# Mutations in a nanobody directed at a TfoX/Sxy family protein

The site on this target, a TfoX/Sxy family protein from Acuticoccus, posed a problem of mixed chemistry. Aromatic rings and methionines lay among arginines and a lysine, largely on strands and loops. A binder to such a surface has to cover nonpolar groups while leaving charged ones either paired or exposed to water.

Target sequence: MTEADVRELFAPVTPVTVRRMFGGLGVYGEAGIFALVAHGELFMKVDGETRDAFEAAGSTPFVYDGSGKTVTMPYMRLPAEAFDDEERLVAFTRLALAAAARAPARPRRSARGAR

Starting nanobody (VHH, 125 residues): QVQLVESGGGSVQAGGSLRLSCAASGTTLSDWLVGWFRQAPGKEREGVAALISLTDKTYYADSVKGRFTVSLDNAKNTVYLQMNSLKPEDTALYYCAAVSAEEMDGMEEEAFDYWGQGTQVTVSA

Predicted structure:
Amino acid sequence: MTEADVRELFAPVTPVTVRRMFGGLGVYGEAGIFALVAHGELFMKVDGETRDAFEAAGSTPFVYDGSGKTVTMPYMRLPAEAFDDEERLVAFTRLALAAAARAPARPRRSARGAR
Amino acid sequence: QVQLVESGGGSVQAGGSLRLSCAASGTTLSDWLVGWFRQAPGKEREGVAALISLTDKTYYADSVKGRFTVSLDNAKNTVYLQMNSLKPEDTALYYCAAVSAEEMDGMEEEAFDYWGQGTQVTVSA
């Protein structure tokens, strides 16, 4: 999934900014990152209020695993139905945007900043 | 408290190699996500390589895959970026960045809490 694919997908839904990140893309809305592309797949930000909706649609979390350890990220795969159903895409996107908006302010800045 | 200090930058001819170091103090990187970013003049900062220390998973930008290797020396609490087959387009200010695995919620630039000051790499044709 390319940057152009991401822009095309979200064009009828919400304004997005796409930025490169390690091996993938970050997708940003008004409140910050709400989705990412990793391994060619699109993952939507979730939290405790929204995770169940993604699970009910058959989604799975984005994880990093290796050496017998797993790091589970607060993102879940966009359900396949959303690629062919704009109303479902809008619904899942609104959940991700809400999760991004509820995410805590970033108090973990170093003295040097992120630039 | 947590500090990251990059070193090992310099000037090299195309085809050459450099090894960057990122020494950490105030924490132990064994349970951290560590990333290398770079910024060329007039361009946005981009991710180059990352290591999730806990899982030993590594990630690379397509432009450096096969040429760069990220690694951690736990005893020295230092992350390395081995850069081989360097090209003029690798010229940039290289930054080390890190976040604890507990605080990790992405791999985008904004997900990293701590940043070093950067070390310059210049590759001449």

All structures and binding effects described here were computed, not measured. Residues were numbered sequentially along each chain, without an antibody numbering scheme. Each variant was built on and compared with the best design to that point, called the working design. The starting nanobody had no reliably modelled pose on the target.

## G35L

Binder G35, in CDR1, had no side chain and no assignable contacts. Leucine there was predicted to be tolerated, with no clear gain. L35 rested against target F22, but this nonpolar contact was apparently insufficient, and glycine was retained.

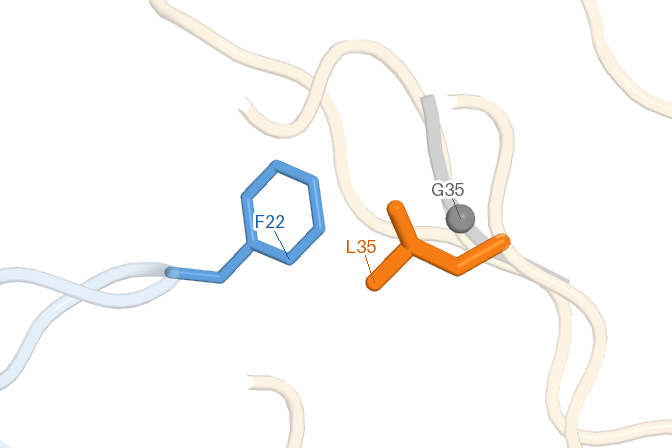
G35L near target F22, with the old residue in gray, the new side chain in orange and target residues in blue. Throughout, dashed lines are the polar contacts of just the one model drawn; the discussion ignores those that don't recur across predictions.

## F112I

This mutation exchanged the ring of binder F112, in CDR3, for a branched aliphatic group, with no contacts yet defined. The variant underperformed in silico and was dropped. It also lacked a dependable pose, so contacts offered no explanation.

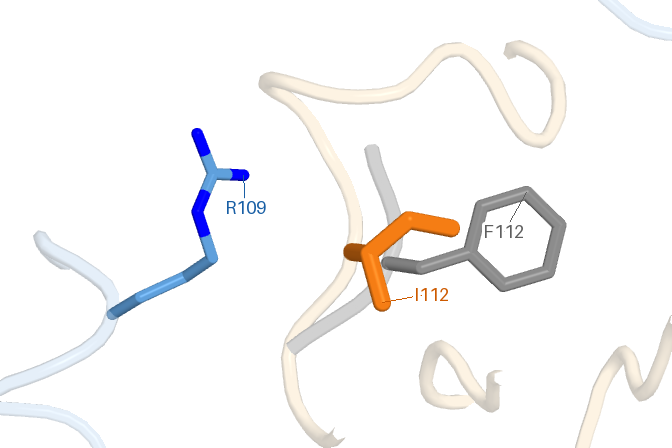
F112I near target R109, with the old binder laid onto the new pose.

## Y114W

Binder Y114, another CDR3 aromatic without an established partner, was enlarged to tryptophan. The change was predicted to be neutral. The pose remained uncertain, and tyrosine stayed.

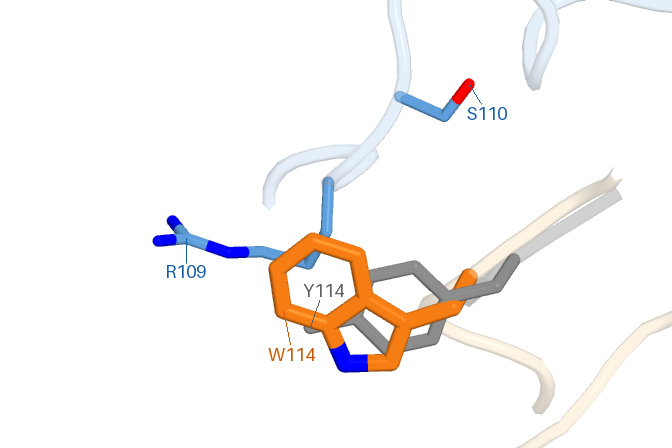
Y114W with target R109 and S110.

## L54F+T55F

Two adjacent CDR2 residues, neither yet placed against the target, both became phenylalanine. The pair was predicted to be tolerated but brought no advantage. The added aromatic surface did not settle the pose, and neither mutation was kept.

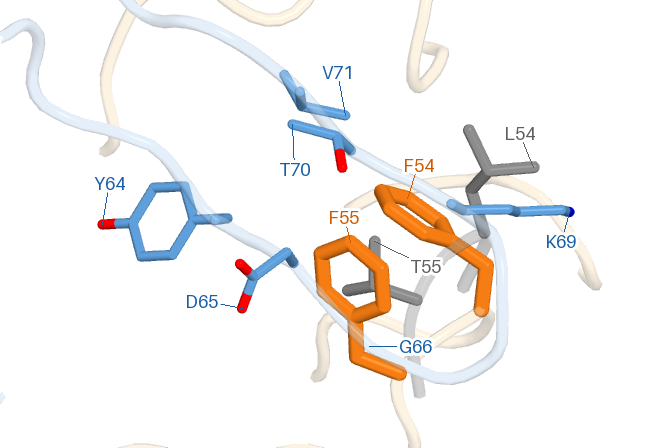
L54F+T55F with target Y64, D65, G66, K69, T70 and V71.

## T55I

Binder T55, still without defined contacts, was changed to isoleucine, which preserves the β-branch but removes the hydroxyl. This variant outperformed the starting nanobody in silico and became the working design.

A credible pose now emerged. I55 packed against target Y64, D65, G66, K69 and T70 and made a backbone hydrogen bond to target S67. A compact nonpolar group probably suited this turn between strands, where a tyrosine ring, a glycine and the aliphatic stem of a lysine offered surface to cover.

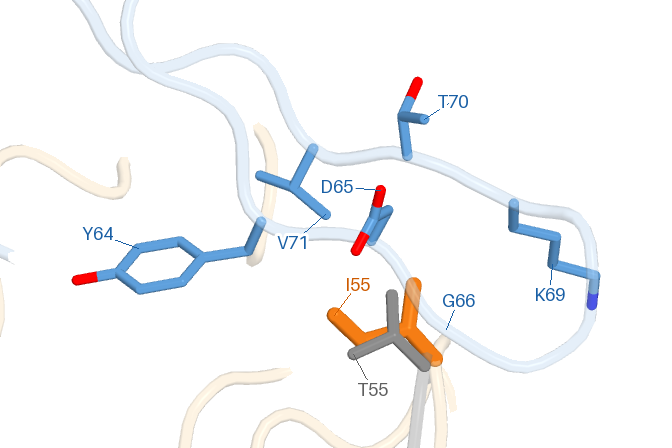
T55I with target Y64, D65, G66, K69, T70 and V71.

## E109Q

Binder E109, in CDR3, only grazed target R109 and S110. Removing its charge was predicted to be tolerated, leaving the working design unchanged. Q109 had no persistent target contact, which suggested that the acid had contributed little.

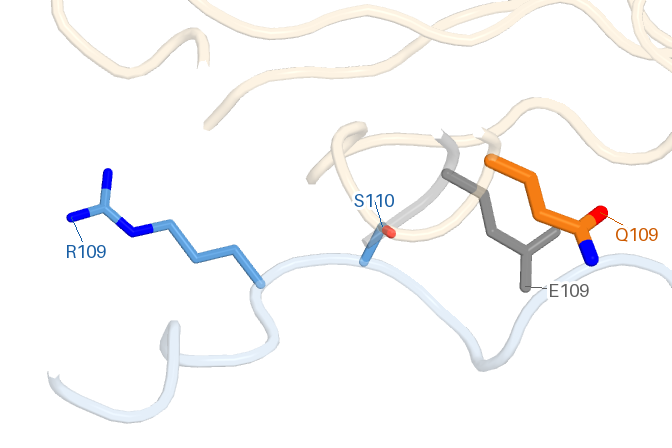
E109Q with target R109 and S110.

## I52V

Binder I52, in CDR2, lay against target Y64. Shortening it by one carbon was predicted to be damaging, and isoleucine was retained. The valine variant had no reliable pose, perhaps because the full length of isoleucine was needed to reach the ring.

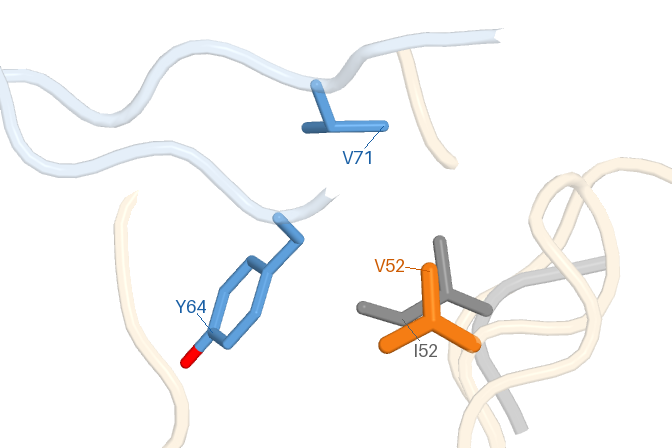
I52V with target Y64 and V71.

## D105T+D113N

Two CDR3 aspartates were neutralized together. Binder D105 had formed a salt bridge with target K45 and had both packed against and hydrogen-bonded to target Y75. Binder D113 had formed a salt bridge with target R106. The double mutant outperformed the working design by a wide margin in silico and replaced it.

T105 packed against target P74, while N113 only brushed target R106. Elsewhere, binder framework residue F37 gained contact with target F22, and binder E108 lost its packing on target Y28. Salt bridges must repay the cost of stripping water from their charges, and these may not have done so. The gain could not be assigned to either mutation alone.

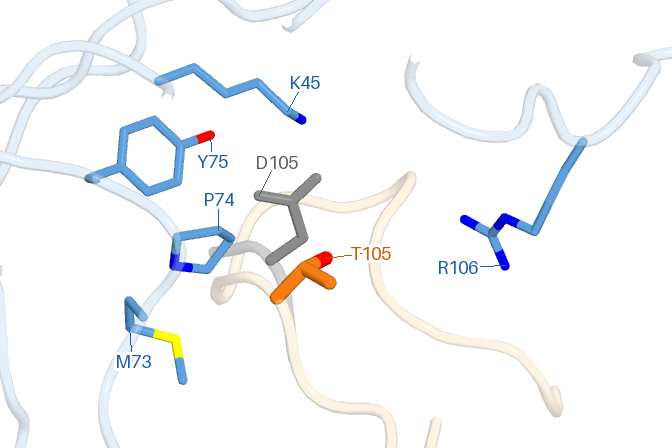
D105T with target K45, M73, P74, Y75 and R106.

## A50S

Binder A50, in CDR2, touched target F22. The serine variant performed about equally in silico and was not adopted. S50 kept the contact, suggesting room for a hydroxyl but no benefit from one.

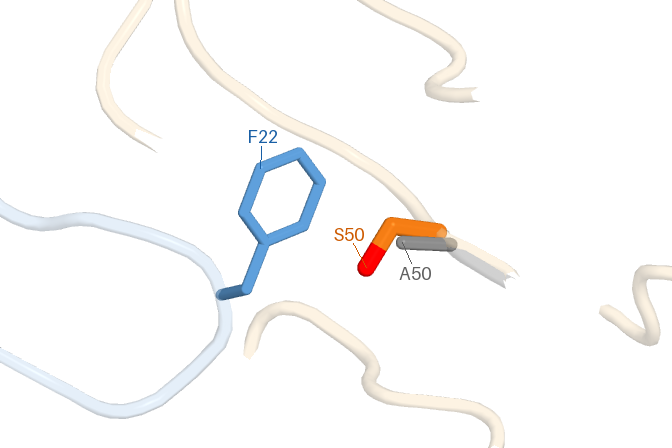
A50S with target F22.

## I55V+T105D

This variant shortened binder I55, which covered the target's Y64–K69 turn, and restored aspartate in place of T105, which touched target P74. The combination was predicted to be damaging and was discarded.

V55 still packed on the turn, but without the backbone hydrogen bond to target S67. D105 formed salt bridges with target K45 and R106 and a hydrogen bond to target Y75. Meanwhile, binder E108 lost contact with target I33, and binder E110 lost its hydrogen bond to target Y28. Added ion pairs thus did not ensure better predicted binding, although either mutation could have caused the decline.

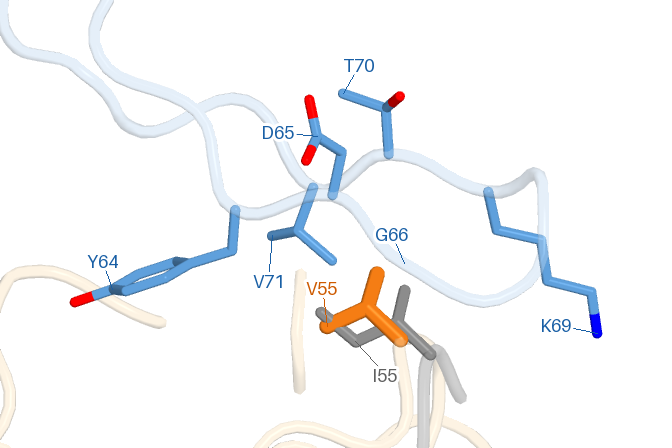
I55V with target Y64, D65, G66, K69, T70 and V71.

## F112Q

Binder F112 made only a marginal contact with target R106 at this stage. Glutamine in its place was predicted to be severely damaging and was rejected. The variant lost its defined pose, so the ring may have mattered beyond its direct contacts, possibly by supporting the shape of CDR3.

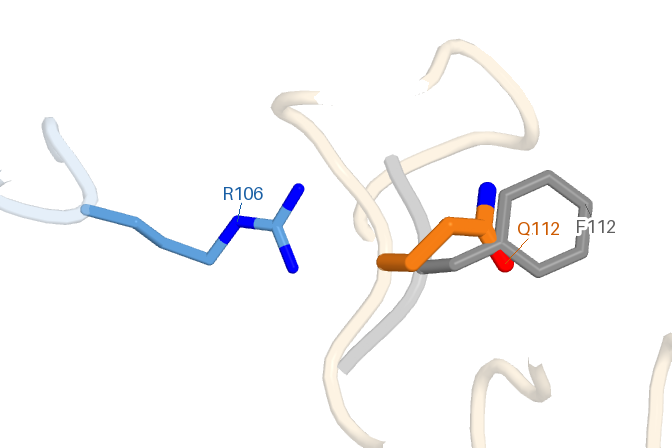
F112Q near target R106, with the variant laid onto the earlier design's pose.

## M107I

Binder M107, in CDR3, packed against both target F22 and Y64. The isoleucine variant underperformed markedly in silico, and methionine stayed. I107 touched the same two residues, so the contacts did not explain the loss. An unbranched, flexible side chain may simply have fitted the rings better.

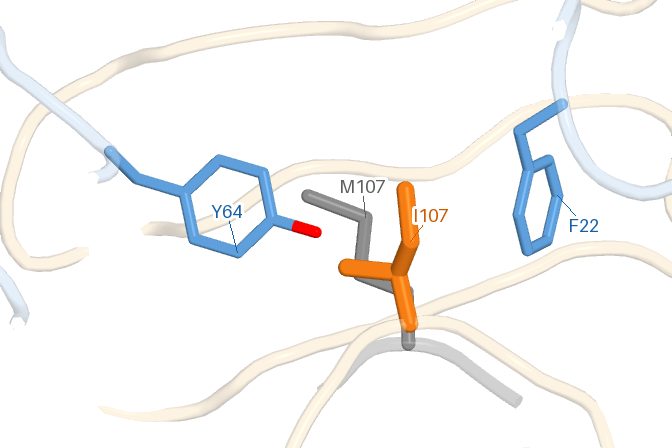
M107I with target F22 and Y64.

## M104Y

Binder M104, also in CDR3, lay against target Y64 and M73. Tyrosine here was predicted to be strongly damaging and was not carried forward. Y104 kept M73 but touched target V71 instead of Y64. A rigid ring probably could not follow this surface as closely as methionine did.

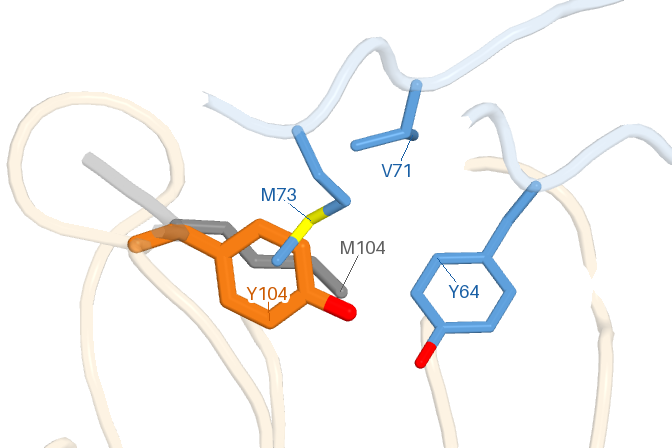
M104Y with target Y64, V71 and M73.

## S53T

Binder S53, in CDR2, had no stable contact with the target, and threonine added one methyl group to it. The mutation was predicted to be advantageous and entered the working design. T53 made no stable contact either, leaving the gain unexplained by the interface. Its β-branch might have steadied the loop between binder I52 and I55.

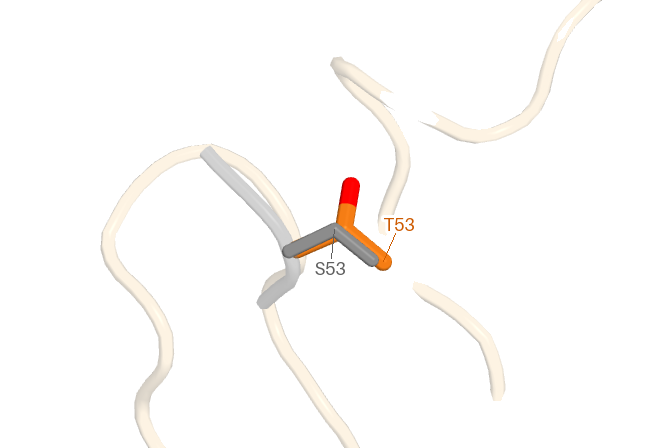
S53T, with no target residue close enough to be drawn.

## I55W

Tryptophan replaced binder I55, which packed on target Y64, D65, G66 and K69 and made a backbone hydrogen bond to target S67. In silico, the variant underperformed by a large margin and was set aside.

W55 still covered the turn, but hydrogen-bonded to the backbone of target G66 instead, and binder Y59 lost contact with target G23. The bulky indole may have displaced CDR2 from a position that isoleucine allowed.

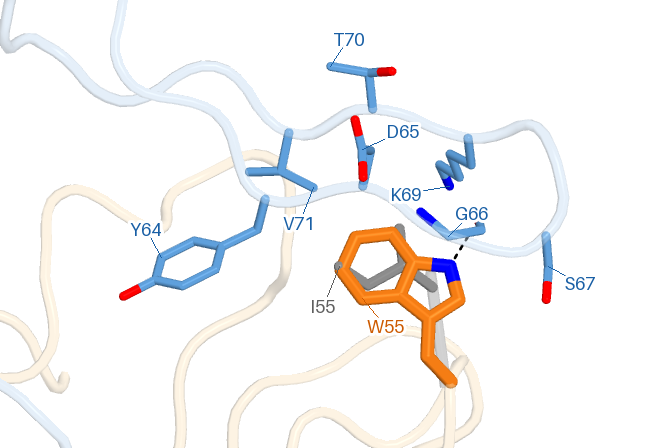
I55W with target Y64, D65, G66, S67, K69, T70 and V71.

## F112Y

In the working design, binder F112 now packed against target F22. Adding a hydroxyl to its ring was predicted to be damaging, so phenylalanine was kept. Y112 scarcely reached F22, and binder Y59 again lost target G23. The position seemed to require the particular shape and nonpolar character of phenylalanine.

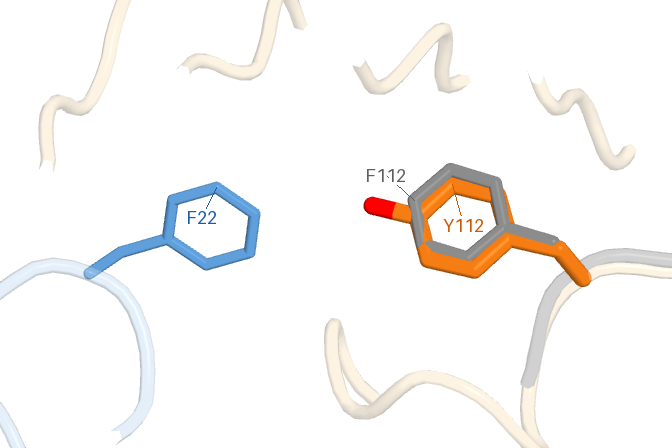
F112Y with target F22.

## F112L+N113W

These mutations altered binder F112, the partner of target F22, and binder N113, which now hydrogen-bonded to target R106. Together they were predicted to be highly damaging and were discarded. No trustworthy pose remained. The result agreed with the earlier losses at position 112, but the bulky tryptophan could also have been responsible.

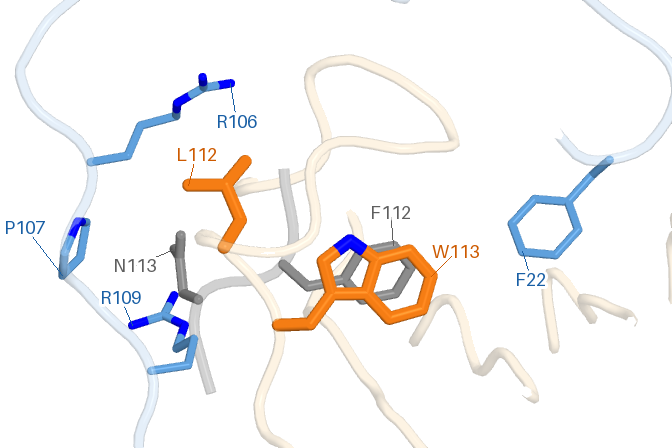
F112L+N113W with target F22, R106, P107 and R109.

## M104T+N113G

Both side chains were reduced here: binder M104, which touched target Y64 and M73, and binder N113, with its hydrogen bond to target R106. The variant underperformed substantially in silico and was not retained.

T104 reached only M73, and G113 merely skimmed target R108 and S110. Binder E109 gained a salt bridge with target R19, but binder Y59 lost target F22 and G23, and binder E108 lost target M21. The new ion pair apparently did not offset the lost packing, though the two mutations' effects were not separable.

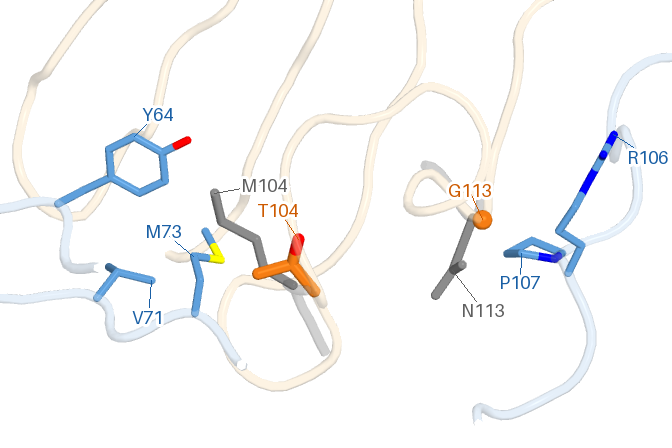
M104T+N113G with target Y64, V71, M73, R106 and P107.

## M104F+A111L

Phenylalanine replaced binder M104, against target Y64 and M73, and leucine replaced binder A111, which made a backbone hydrogen bond to target R106. The pair was predicted to be very damaging, and the working design stood.

F104 kept both partners and added target V71, which binder I55 also reached, whereas L111 had only slight contact with R106. Binder N113 lost its hydrogen bond to R106, K57 its bond to the backbone of target D65, and E108 its contact with target M21. Extra bulk at either position may have shifted the interface.

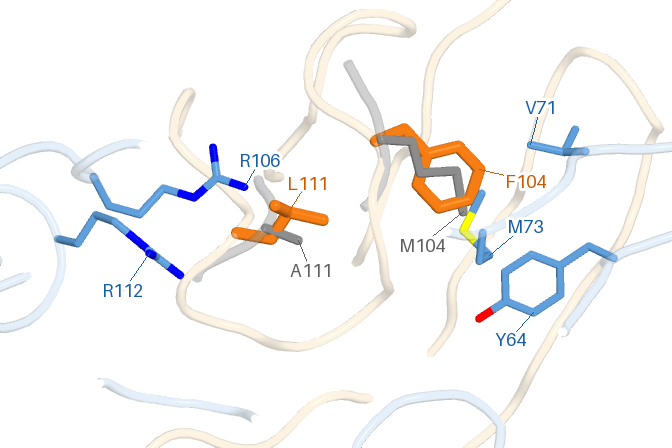
M104F+A111L with target Y64, V71, M73, R106 and R112.

## The resulting design and the target's preferences

The best design overall carried S53T+T55I+D105T+D113N. It far outperformed the starting nanobody in silico, and its interface was modelled with confidence.

Final sequence: QVQLVESGGGSVQAGGSLRLSCAASGTTLSDWLVGWFRQAPGKEREGVAALITLIDKTYYADSVKGRFTVSLDNAKNTVYLQMNSLKPEDTALYYCAAVSAEEMTGMEEEAFNYWGQGTQVTVSA

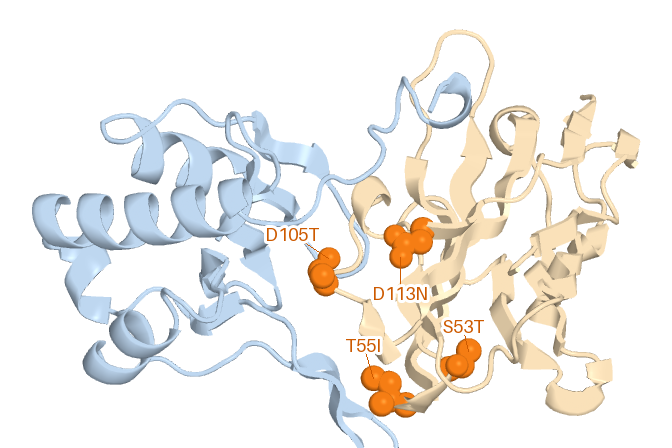
The whole final complex, with the target in pale blue, the binder in pale orange and the side chains that differ from the start as orange spheres.

The predictions favored close nonpolar packing around two target rings. Target F22 was met by binder F37, A50, Y59, M107 and F112, and target Y64 by binder I52, I55, Y59, M104 and M107. Among the residues tried, the preferred ones were isoleucine at 52 and 55, flexible methionine at 104 and 107, and phenylalanine at 112. Threonine was favored at 53 despite its lack of contacts.

Around the target's basic residues, the predictions favored the neutral polar pair T105 and N113 over two aspartates. Both hydrogen-bonded to target R106, which also made backbone hydrogen bonds with binder E103 and A111. Acidic groups still had a place, since binder E110 paired with target R19 and hydrogen-bonded to target Y28.

The changes to avoid, on these predictions, were shortening I52, placing tryptophan at 55, introducing rings or branches in place of the two methionines, and replacing F112. Extra contacts or salt bridges were poor guides to predicted binding when they came at the expense of the existing fit.